Q: Which surface of the target does this antibody Fv cover? The target is a Roadblock/LC7 domain protein.

Target: MKHELDRILQTLCQALPEATGAVVASSEGLVVASYPEDLEPTRVAVMAALAHELGQRVASTLSQGNFHEATVCGEQGCVSLYSIDGGVLLAVQLPAGVNLGLVHLEARSSAYRIRQALRPSSPGF

Starting heavy and light chains: VH: QVQLQESGPGLVKPSETLSLTCSVSGGSISNHSWTWIRQPPGKGLEWVGYIVLYRFTNYNPSLKSRITISVAPSKNHFSLELTSMTAADTAVYYCARLDVKLFGAFHYWGQGTLVTVSS VL: DIVMTQSPVSLPVTPGEPASISCNSSQSYNDSNGISVLDWYLQKPGQSPKLMIYLVSFRAFGVPDRFSGSGSGTDFTLKISRVEAEDVGVYYCMQLLQNQYTFGPGTRVDIK

This is the structural model for those sequences.
């Protein structure tokens, strides 16, 4: 399970060579998986949870429904966030000047594969 | 109002396996992440491990090889198994919930259960 | 290994006076400007710990505004502006770093 998520994140970062890291996090801000191995993912996961909380409040208050995605950009780059399944987030770290269209394409594909990998397969759920 | 309650043996023999259960009422086990913390008598708190999305675990590295944390969703509880118990493992064991709006802080705690390791 | 320290070990106070507790971590998030996942808990005698402060400086629901937290990098502080009898107990800081939670050793606050 965790190895499958690690492989999905590795594939994502290979498809987006500009990406400096990717993290799968719970809505509490806990790390589920991250890539590359030398990334310190704790702060990324907490920031993703904070941004998701704010994004959900914005979407709900403005009658836009459930949070799907957000991109936060500063002078040195962006972090793009994708809701996977109600309690799981994908965060992708990017340098300045990247093609966000390509990022969204690849990240949404990876989010779908992560959602499938997280799907319950046992009757105990 | 969420409530957590630990249950299990109060006395464990050296080298045996501790098995504790945390029962959750007033909420669903499936919607949250869960943790175990312990406190040796007269000493401080020590994090044991957590479980996320019913299956992704992280354990305290000092205990990692001896810990198993799991969820039983149909019974609305989660469990701790700690193998090869020694006197150093004598402690009050707490279960707790990780809170989304508090970004992984522990808001709801059980009452704690004392586990003593002795022959 | 992440090591947390707290000072003082014991802090006797007179009701109505301020109190200050320090927490230090052997490791940080590699910059001093970012948010830290550092929480404070109070454990009263015979009770489970209670969350007081999360993310360095945010008070948990129901926590009086006489409690405040601050700090960055490796150094964090909990302050009580005016200690009351109900504030007696052991205060623990806790950091989330490297996917692990680490508690400080605790600071006992007692009335003189």
């Amino acid at each position: 399970m965790k190895h499958e998520l690690d492989r999905i994140l590795q594939t994502l970062c290979q498809a987006l060579p500009e990406a400096t890291g990717a993290v799968v996090a719970s809505s509490e801000g806990l790390v589920v998986a991250s890539y590359p191995e030398d990334l310190e993912p704790t702060r990324v996961a907490v920031m993703a949870a904070l941004a998701h909380e704010l994004g959900q409040r914005v979407a709900s208050t403005l009658s836009q429904g459930n949070f799907h995605e957000a991109t936060v950009c500063g002078e040195q780059g962006c972090v793009s966030l994708y809701s996977i399944d109600g309690g799981v987030l994908l965060a992708v770290q990017l340098p300045a000047g990247v093609n966000l269209g390509l990022v969204h394409l690849e990240a949404r594909s990876s989010a779908y594969r992560i959602r499938q990998a997280l799907r319950p397969s046992s009757p105990g759920f | 109002q969420v409530q957590l309650q630990e249950s299990g043996p109060g006395l464990v023999k050296p080298s045996e396996t501790l098995s504790l259960t945390c029962s959750v009422s007033g909420g669903s086990i499936s919607n949250h992440s869960w943790t175990w913390i312990r406190q040796p008598p007269g000493k401080g708190l020590e994090w044991v491990g957590y479980i996320v999305l019913y299956r992704f675990t992280n354990y305290n590295p000092s205990l990692k090889s001896r810990i198993t944390i799991s969820v039983a969703p149909s019974k609305n509880h989660f469990s701790l198994e700690l193998t090869s118990m020694t006197a150093a493992d004598t402690a009050v064991y707490y279960c707790a919930r990780l809170d989304v709006k508090l970004f992984g802080a522990f808001h709801y705690w059980g009452q704690g259960t004392l586990v003593t390791v002795s022959s | 290994d992440i090591v947390m320290t707290q000072s003082p070990v014991s802090l006797p106070v007179t009701p109505g006076e301020p109190a200050s507790i320090s927490c230090n971590s052997s490791q940080s998030y590699n910059d001093s400007n970012g948010i830290s996942v550092l929480d404070w808990y109070l454990q009263k005698p015979g009770q489970s710990p209670k969350l007081m402060i999360y993310l360095v400086s945010f008070r948990a629901f129901g926590v009086p505004d006489r409690f405040s937290g601050s700090g960055s990098g490796t150094d964090f502080t909990l302050k009580i502006s005016r200690v009351e009898a109900e504030d007696v107990g052991v205060y623990y800081c806790m950091q989330l770093l490297q996917n692990q939670y680490t508690f400080g050793p605790g600071t006992r606050v007692d009335i003189k």

A: It covers a loop containing target E28 and L30, the helix face running from T42 to R57, and a hydrophobic patch around V88 and L118. Numbering is sequential along each chain. All structures and binding outcomes here are predictions, with no measurements behind them.

Q: In the first step, is the effect of heavy N58K on affinity positive, negative or null?

A: About null, as predicted. In CDR-H2, the asparagine only grazes target V31, and the lysine only grazes target K2. Heavy K101 gains a salt bridge to target E53, without clear benefit. The starting design stays.

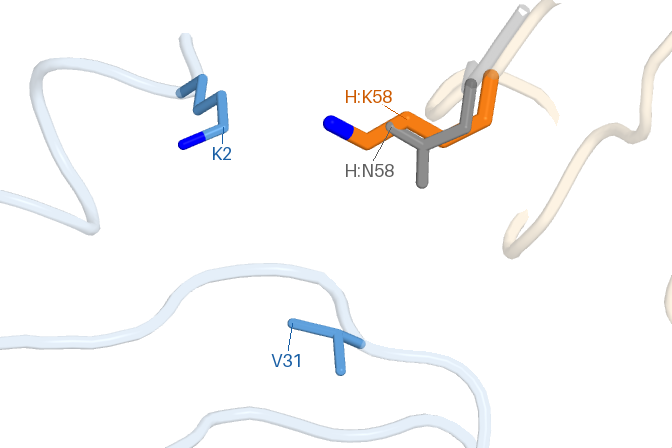
Heavy N58K near target K2 and V31, with the old side chain gray, the new one orange and target residues blue. Each close-up shows one of several predicted models, with close polar atoms joined by dashes; the discussion ignores those that don't recur across predictions.

Q: What do light Y29I and L97F do to complex formation?

A: It is predicted to be strongly disfavoured. Light Y29 in CDR-L1 rests against target T42 and R43, with a backbone hydrogen bond to R43, while light L97 in CDR-L3 skims target E40 and T42. The variant cannot be placed reliably. Losing the tyrosine ring or crowding CDR-L3 could be responsible.

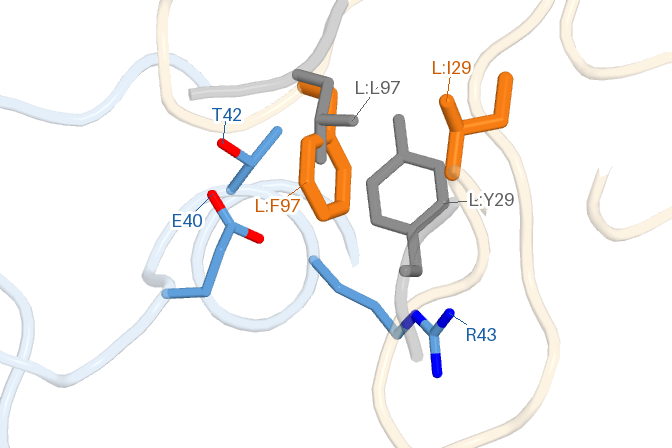
Light Y29I and L97F laid onto the earlier pose, with target E40, T42 and R43.

Q: Does heavy L53I do anything to binding at all?

A: Not really; the prediction is neutral. Either isomer in CDR-H2 sits against target V88, suggesting that this hydrophobic contact accepts both shapes. Light N99 loses its backbone hydrogen bond to target T42. The mutation is not kept.

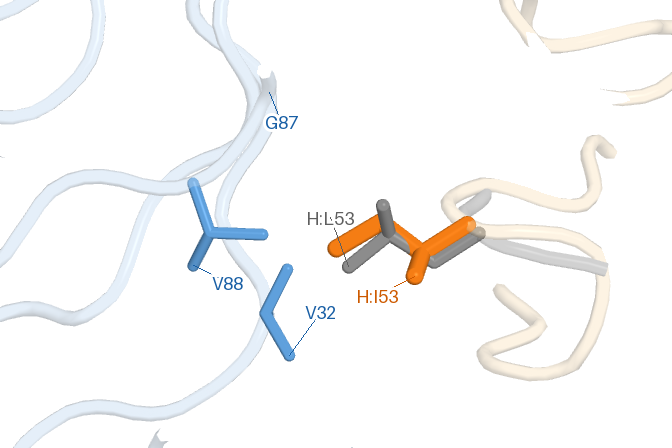
Heavy L53I with target V32, G87 and V88.

Q: Which way does binding move with heavy Y50L plus light I35F and Q98M?

A: Downward, in the prediction. Heavy position 50 still meets target L30. Light F35 extends its contact from target M47 to R43 and V46, and light M98 leans on target E40 while keeping backbone hydrogen bonds to E40 and T42. However, heavy L53 leaves target V88 and heavy F56 leaves target L5, which may outweigh those gains.

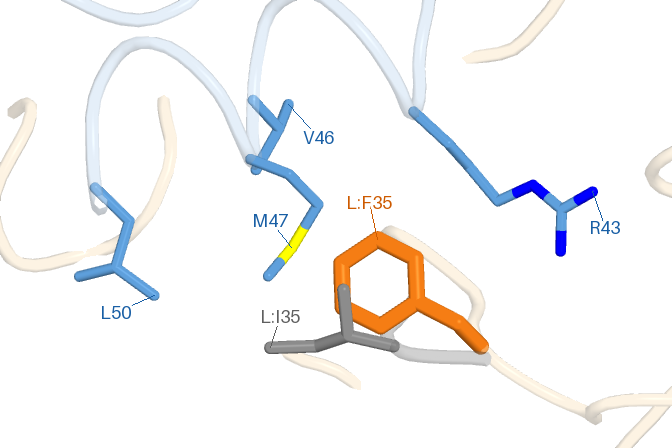
Light I35F with target R43, V46, M47 and L50.

Q: Do light V37T and N99G weaken or strengthen the grip?

A: They are predicted to weaken it greatly, leaving no dependable pose. Light V37 originally touches target V46, and light N99 touches target V31 while its backbone bonds to T42. A hydroxyl at a nonpolar contact could hurt, as could glycine's flexibility in CDR-L3.

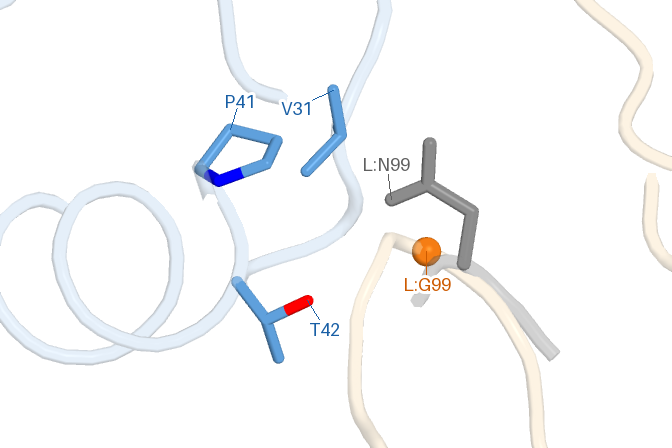
Light N99G with target V31, P41 and T42.

Q: With light L96H and N99I, is binding tightened or loosened?

A: Much loosened, by the look of the prediction. These CDR-L3 residues start against target T42 and V31, and the variant's placement is again uncertain. Both steps that replace light N99 fare badly, but neither isolates it.

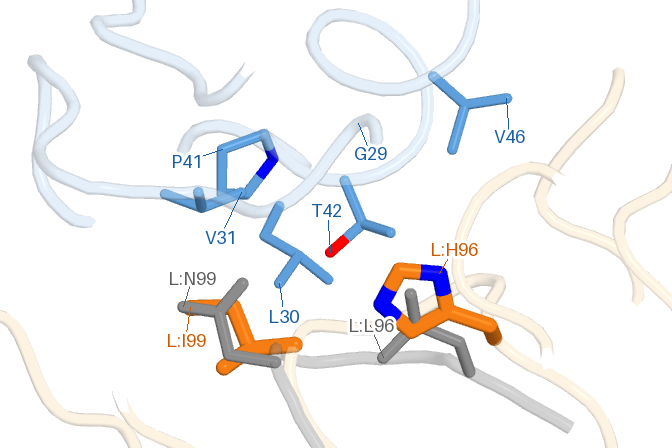
Light L96H and N99I with target L30, V31, T42 and V46.

Q: Is the effect of light L97S positive, negative or null?

A: Negative for predicted affinity. Serine, like leucine, only brushes target E40 and T42, so the contacts do not explain it. Leucine may help hold CDR-L3 in shape.

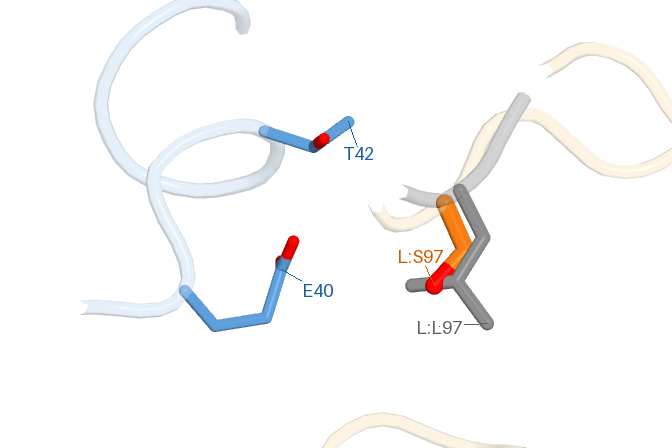
Light L97S with target E40 and T42.

Q: What is the outcome of heavy G104Q for complex formation?

A: It is predicted to be favoured. This CDR-H3 glycine bonds backbone to backbone with target E28. Glutamine reaches that backbone with its side chain and also lies against target E28 and V46, plausibly filling empty space. Heavy H32 gains a hydrogen bond to target E28, though a few packing contacts elsewhere disappear. This becomes the best design so far.

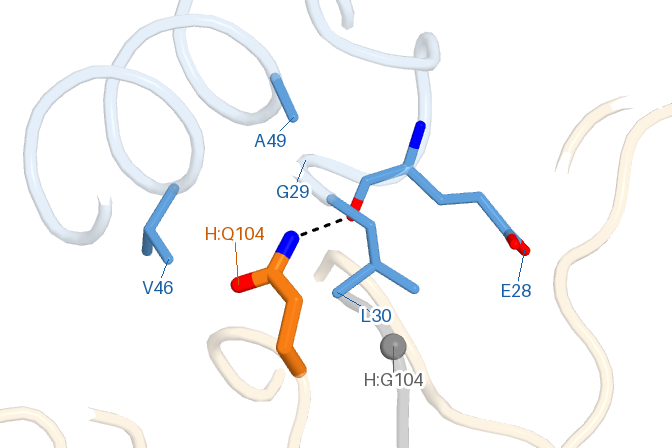
Heavy G104Q with target E28, G29, L30, V46 and A49.

Q: On top of that, do heavy N58K, D99T and K101R do anything to binding?

A: Yes, they are predicted to strengthen it. Heavy position 58 has no lasting contact either way. In CDR-H3, T99 touches target E28 where aspartate does not, and R101 keeps the salt bridge to target E53 without lysine's closeness to the positive R57.

Heavy L98 loses contacts, but target E28 gains a salt bridge from heavy R97 and a backbone hydrogen bond from heavy V100. Better charge matching is a plausible cause, though no single mutation can take the credit. All three carry forward.

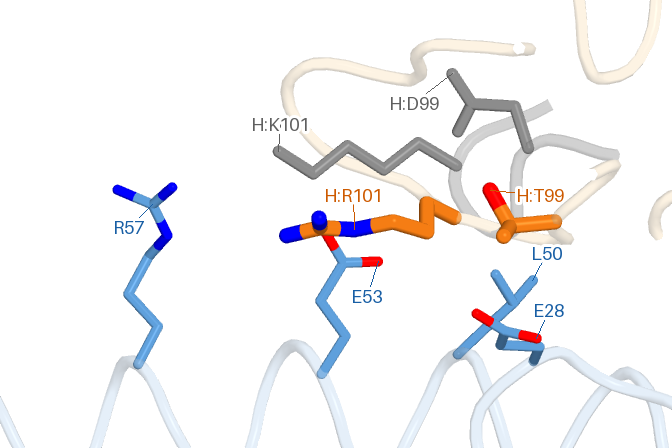
Heavy K101R and D99T with target E28, L50, E53 and R57.

Q: Which direction does binding move with heavy N31D and A105S?

A: Sharply downward, as computed. In CDR-H1, N31 rests on target G86, whereas aspartate just reaches target E28, perhaps meeting repulsion. Heavy position 105 has no stable contact before or after, and new CDR-L3 contacts with target E40 and T42 do not compensate.

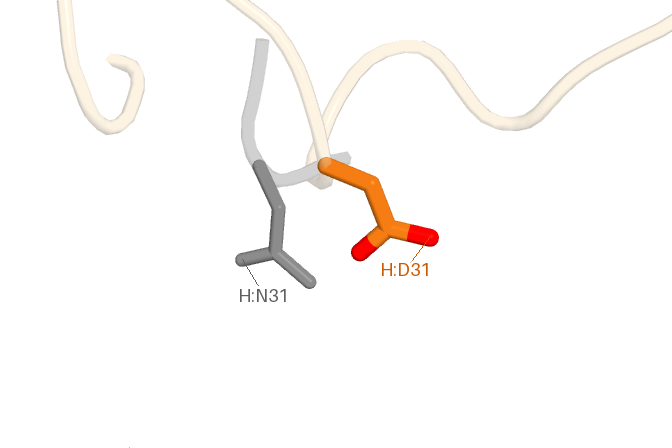
Heavy N31D, with the old binder laid onto the new pose and no target residue close enough to draw.

Q: Do heavy V52T and light Q100R weaken or strengthen the grip?

A: They weaken the predicted grip considerably. Heavy position 52 stays against target L30, and light position 100 stays off the interface. Heavy Y54 gains target D85, V88 and L118, but heavy R55 leaves L118 and heavy R97 loses its salt bridge to target E28.

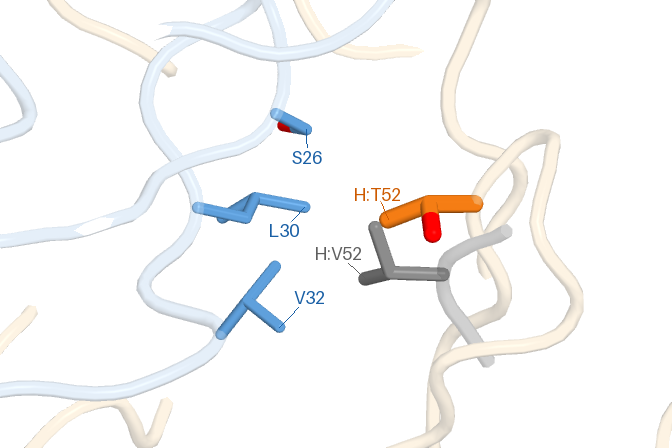
Heavy V52T with target S26, L30 and V32.

Q: With heavy V52T alone, is binding tightened or loosened?

A: Loosened, the prediction suggests, though less severely. Threonine keeps the contact with target L30 but brings a hydroxyl to a hydrophobic spot. Heavy Y54 again engages the target, while heavy R55 and R97 lose the same contacts. In this setting, that seems a poor trade.

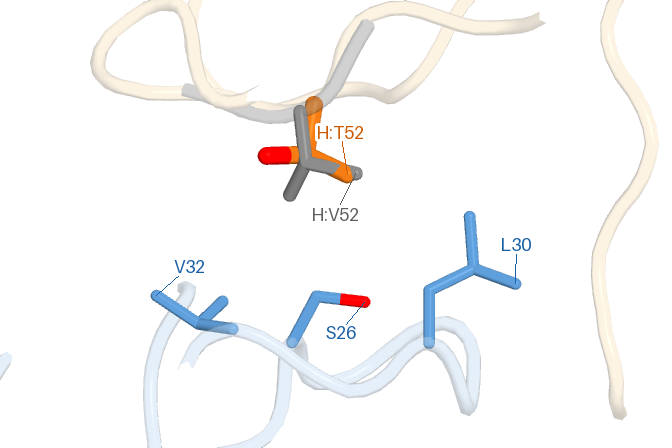
Heavy V52T beside target S26, L30 and V32.

Q: Is the effect of heavy L53P and Y54R positive, negative or null?

A: Strongly negative, as modelled. Heavy position 53 trades target V88 for S26. Heavy R54 forms a salt bridge to target D85 and touches L118, where tyrosine has no steady partner. Yet heavy R55 loses L118, and heavy R101 nears the like-charged target R57. Proline may distort CDR-H2, but its effect is not isolated.

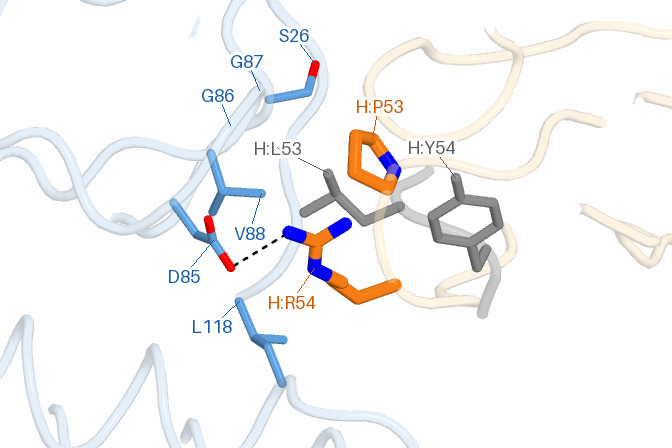
Heavy L53P and Y54R, with the old binder laid onto the new pose, near target S26, D85, V88 and L118.

Q: What do heavy V52T and F106K do to complex formation?

A: It is predicted to be favoured, and both join the best design so far. Heavy T52 still meets target L30, heavy Y54 gains target D85 and V88, and heavy R97 again loses its salt bridge. Since V52T alone hurts the same design, F106K makes the difference, at least alongside T52. Neither residue at heavy 106 steadily touches the target, so the effect may be indirect, perhaps through the shape of CDR-H3.

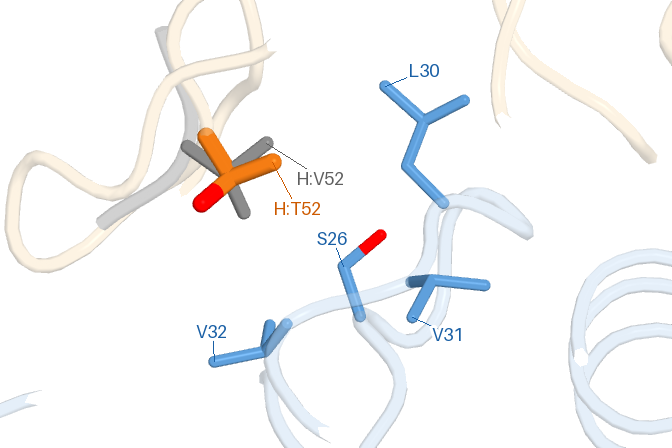
Heavy V52T with target S26, L30, V31 and V32.

Q: Do heavy N31D and A105S with light S36T do anything to binding?

A: Not really; they are predicted to be neutral and are not kept. None of these positions holds a target contact before or after. The heavy pair's earlier penalty is absent, which could reflect either the changed background or light S36T.

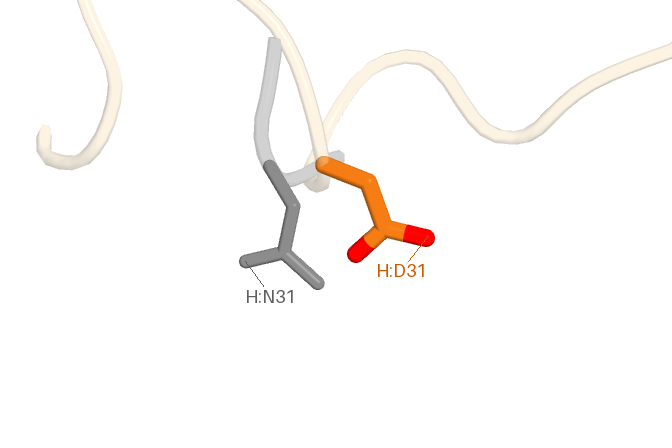
Heavy N31D, with no target residue near enough to draw.

Q: Where does binding move with heavy A105S plus light S36T and Q100R?

A: Nowhere much; the prediction stays flat. Old and new residues all lack stable target contacts. Light L96 and L97 pick up target T42 and E40, respectively, without clear benefit, so the best design so far stands.

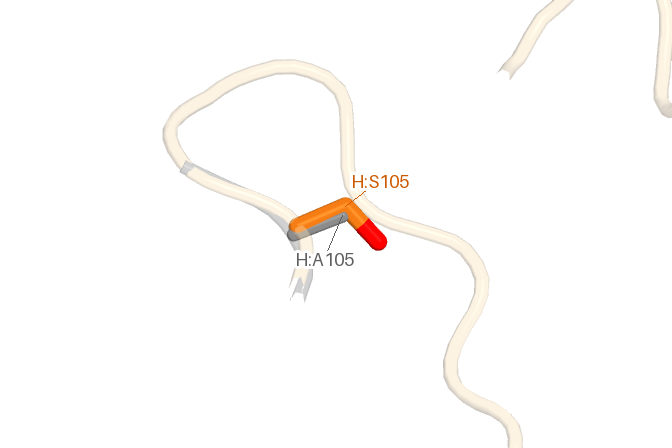
Heavy A105S, with no target residue within drawing range.

Q: Do heavy F103T and light Y29Q weaken or strengthen the grip?

A: They are expected to weaken it. Heavy F103 lies across target E53, L54 and R57. Threonine keeps the backbone bond to E53 but swaps that packing for hydrogen bonds to E53 and R57. Light Q29 loses tyrosine's hold on target R43 and V46. Broad rings seem to suit this helix, though either loss could dominate.

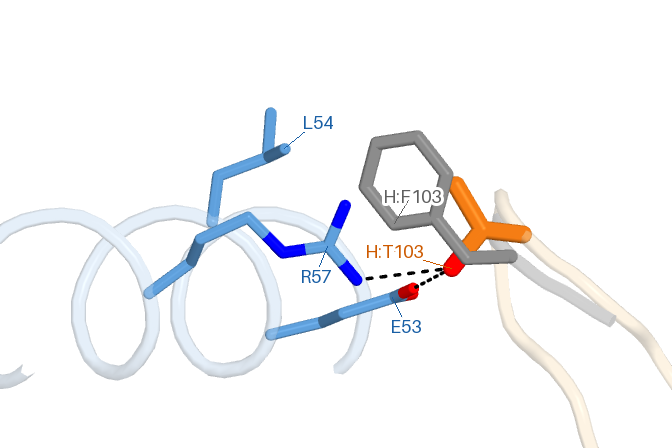
Heavy F103T with target E53, L54 and R57.

Q: Which design is best overall?

A: The one with heavy V52T, N58K, D99T, K101R, G104Q and F106K, and an unchanged light chain. It is predicted to bind far better than the start, with a confidently modelled interface.

Its sequences: VH: QVQLQESGPGLVKPSETLSLTCSVSGGSISNHSWTWIRQPPGKGLEWVGYITLYRFTKYNPSLKSRITISVAPSKNHFSLELTSMTAADTAVYYCARLTVRLFQAKHYWGQGTLVTVSS VL: DIVMTQSPVSLPVTPGEPASISCNSSQSYNDSNGISVLDWYLQKPGQSPKLMIYLVSFRAFGVPDRFSGSGSGTDFTLKISRVEAEDVGVYYCMQLLQNQYTFGPGTRVDIK

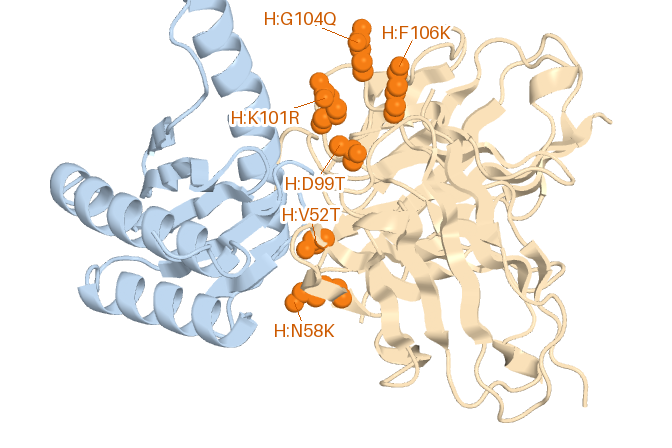
The whole final complex, with the target pale blue, the binder pale orange and side chains that differ from the start as orange spheres.

Q: What does this target want from a binder?

A: The predictions favour hydrogen bonds around target E28, supplied by heavy H32, S33 and the V100 backbone, with neutral T99 alongside. They prefer glutamine to glycine at heavy 104, although its direct contacts are not evident in the final complex. They also favour heavy T52 when paired with K106.

On the helix, they favour a positive residue at heavy 101 that reaches target E53 while avoiding R57, and aromatic rings at heavy 103 and light 29. Hydrophobic side chains cover much of the rest: heavy Y50 and light Y101 on target L30, heavy leucine or isoleucine 53 on V88, heavy F56 around L5 and L118, and light I35 and V37 on M47 and V46.

They argue for keeping light L97 and, less certainly, light N99, and for caution with proline at heavy 53 or polar replacements for those aromatic rings. An added hydrogen bond or salt bridge need not improve predicted binding when existing packing is lost with it.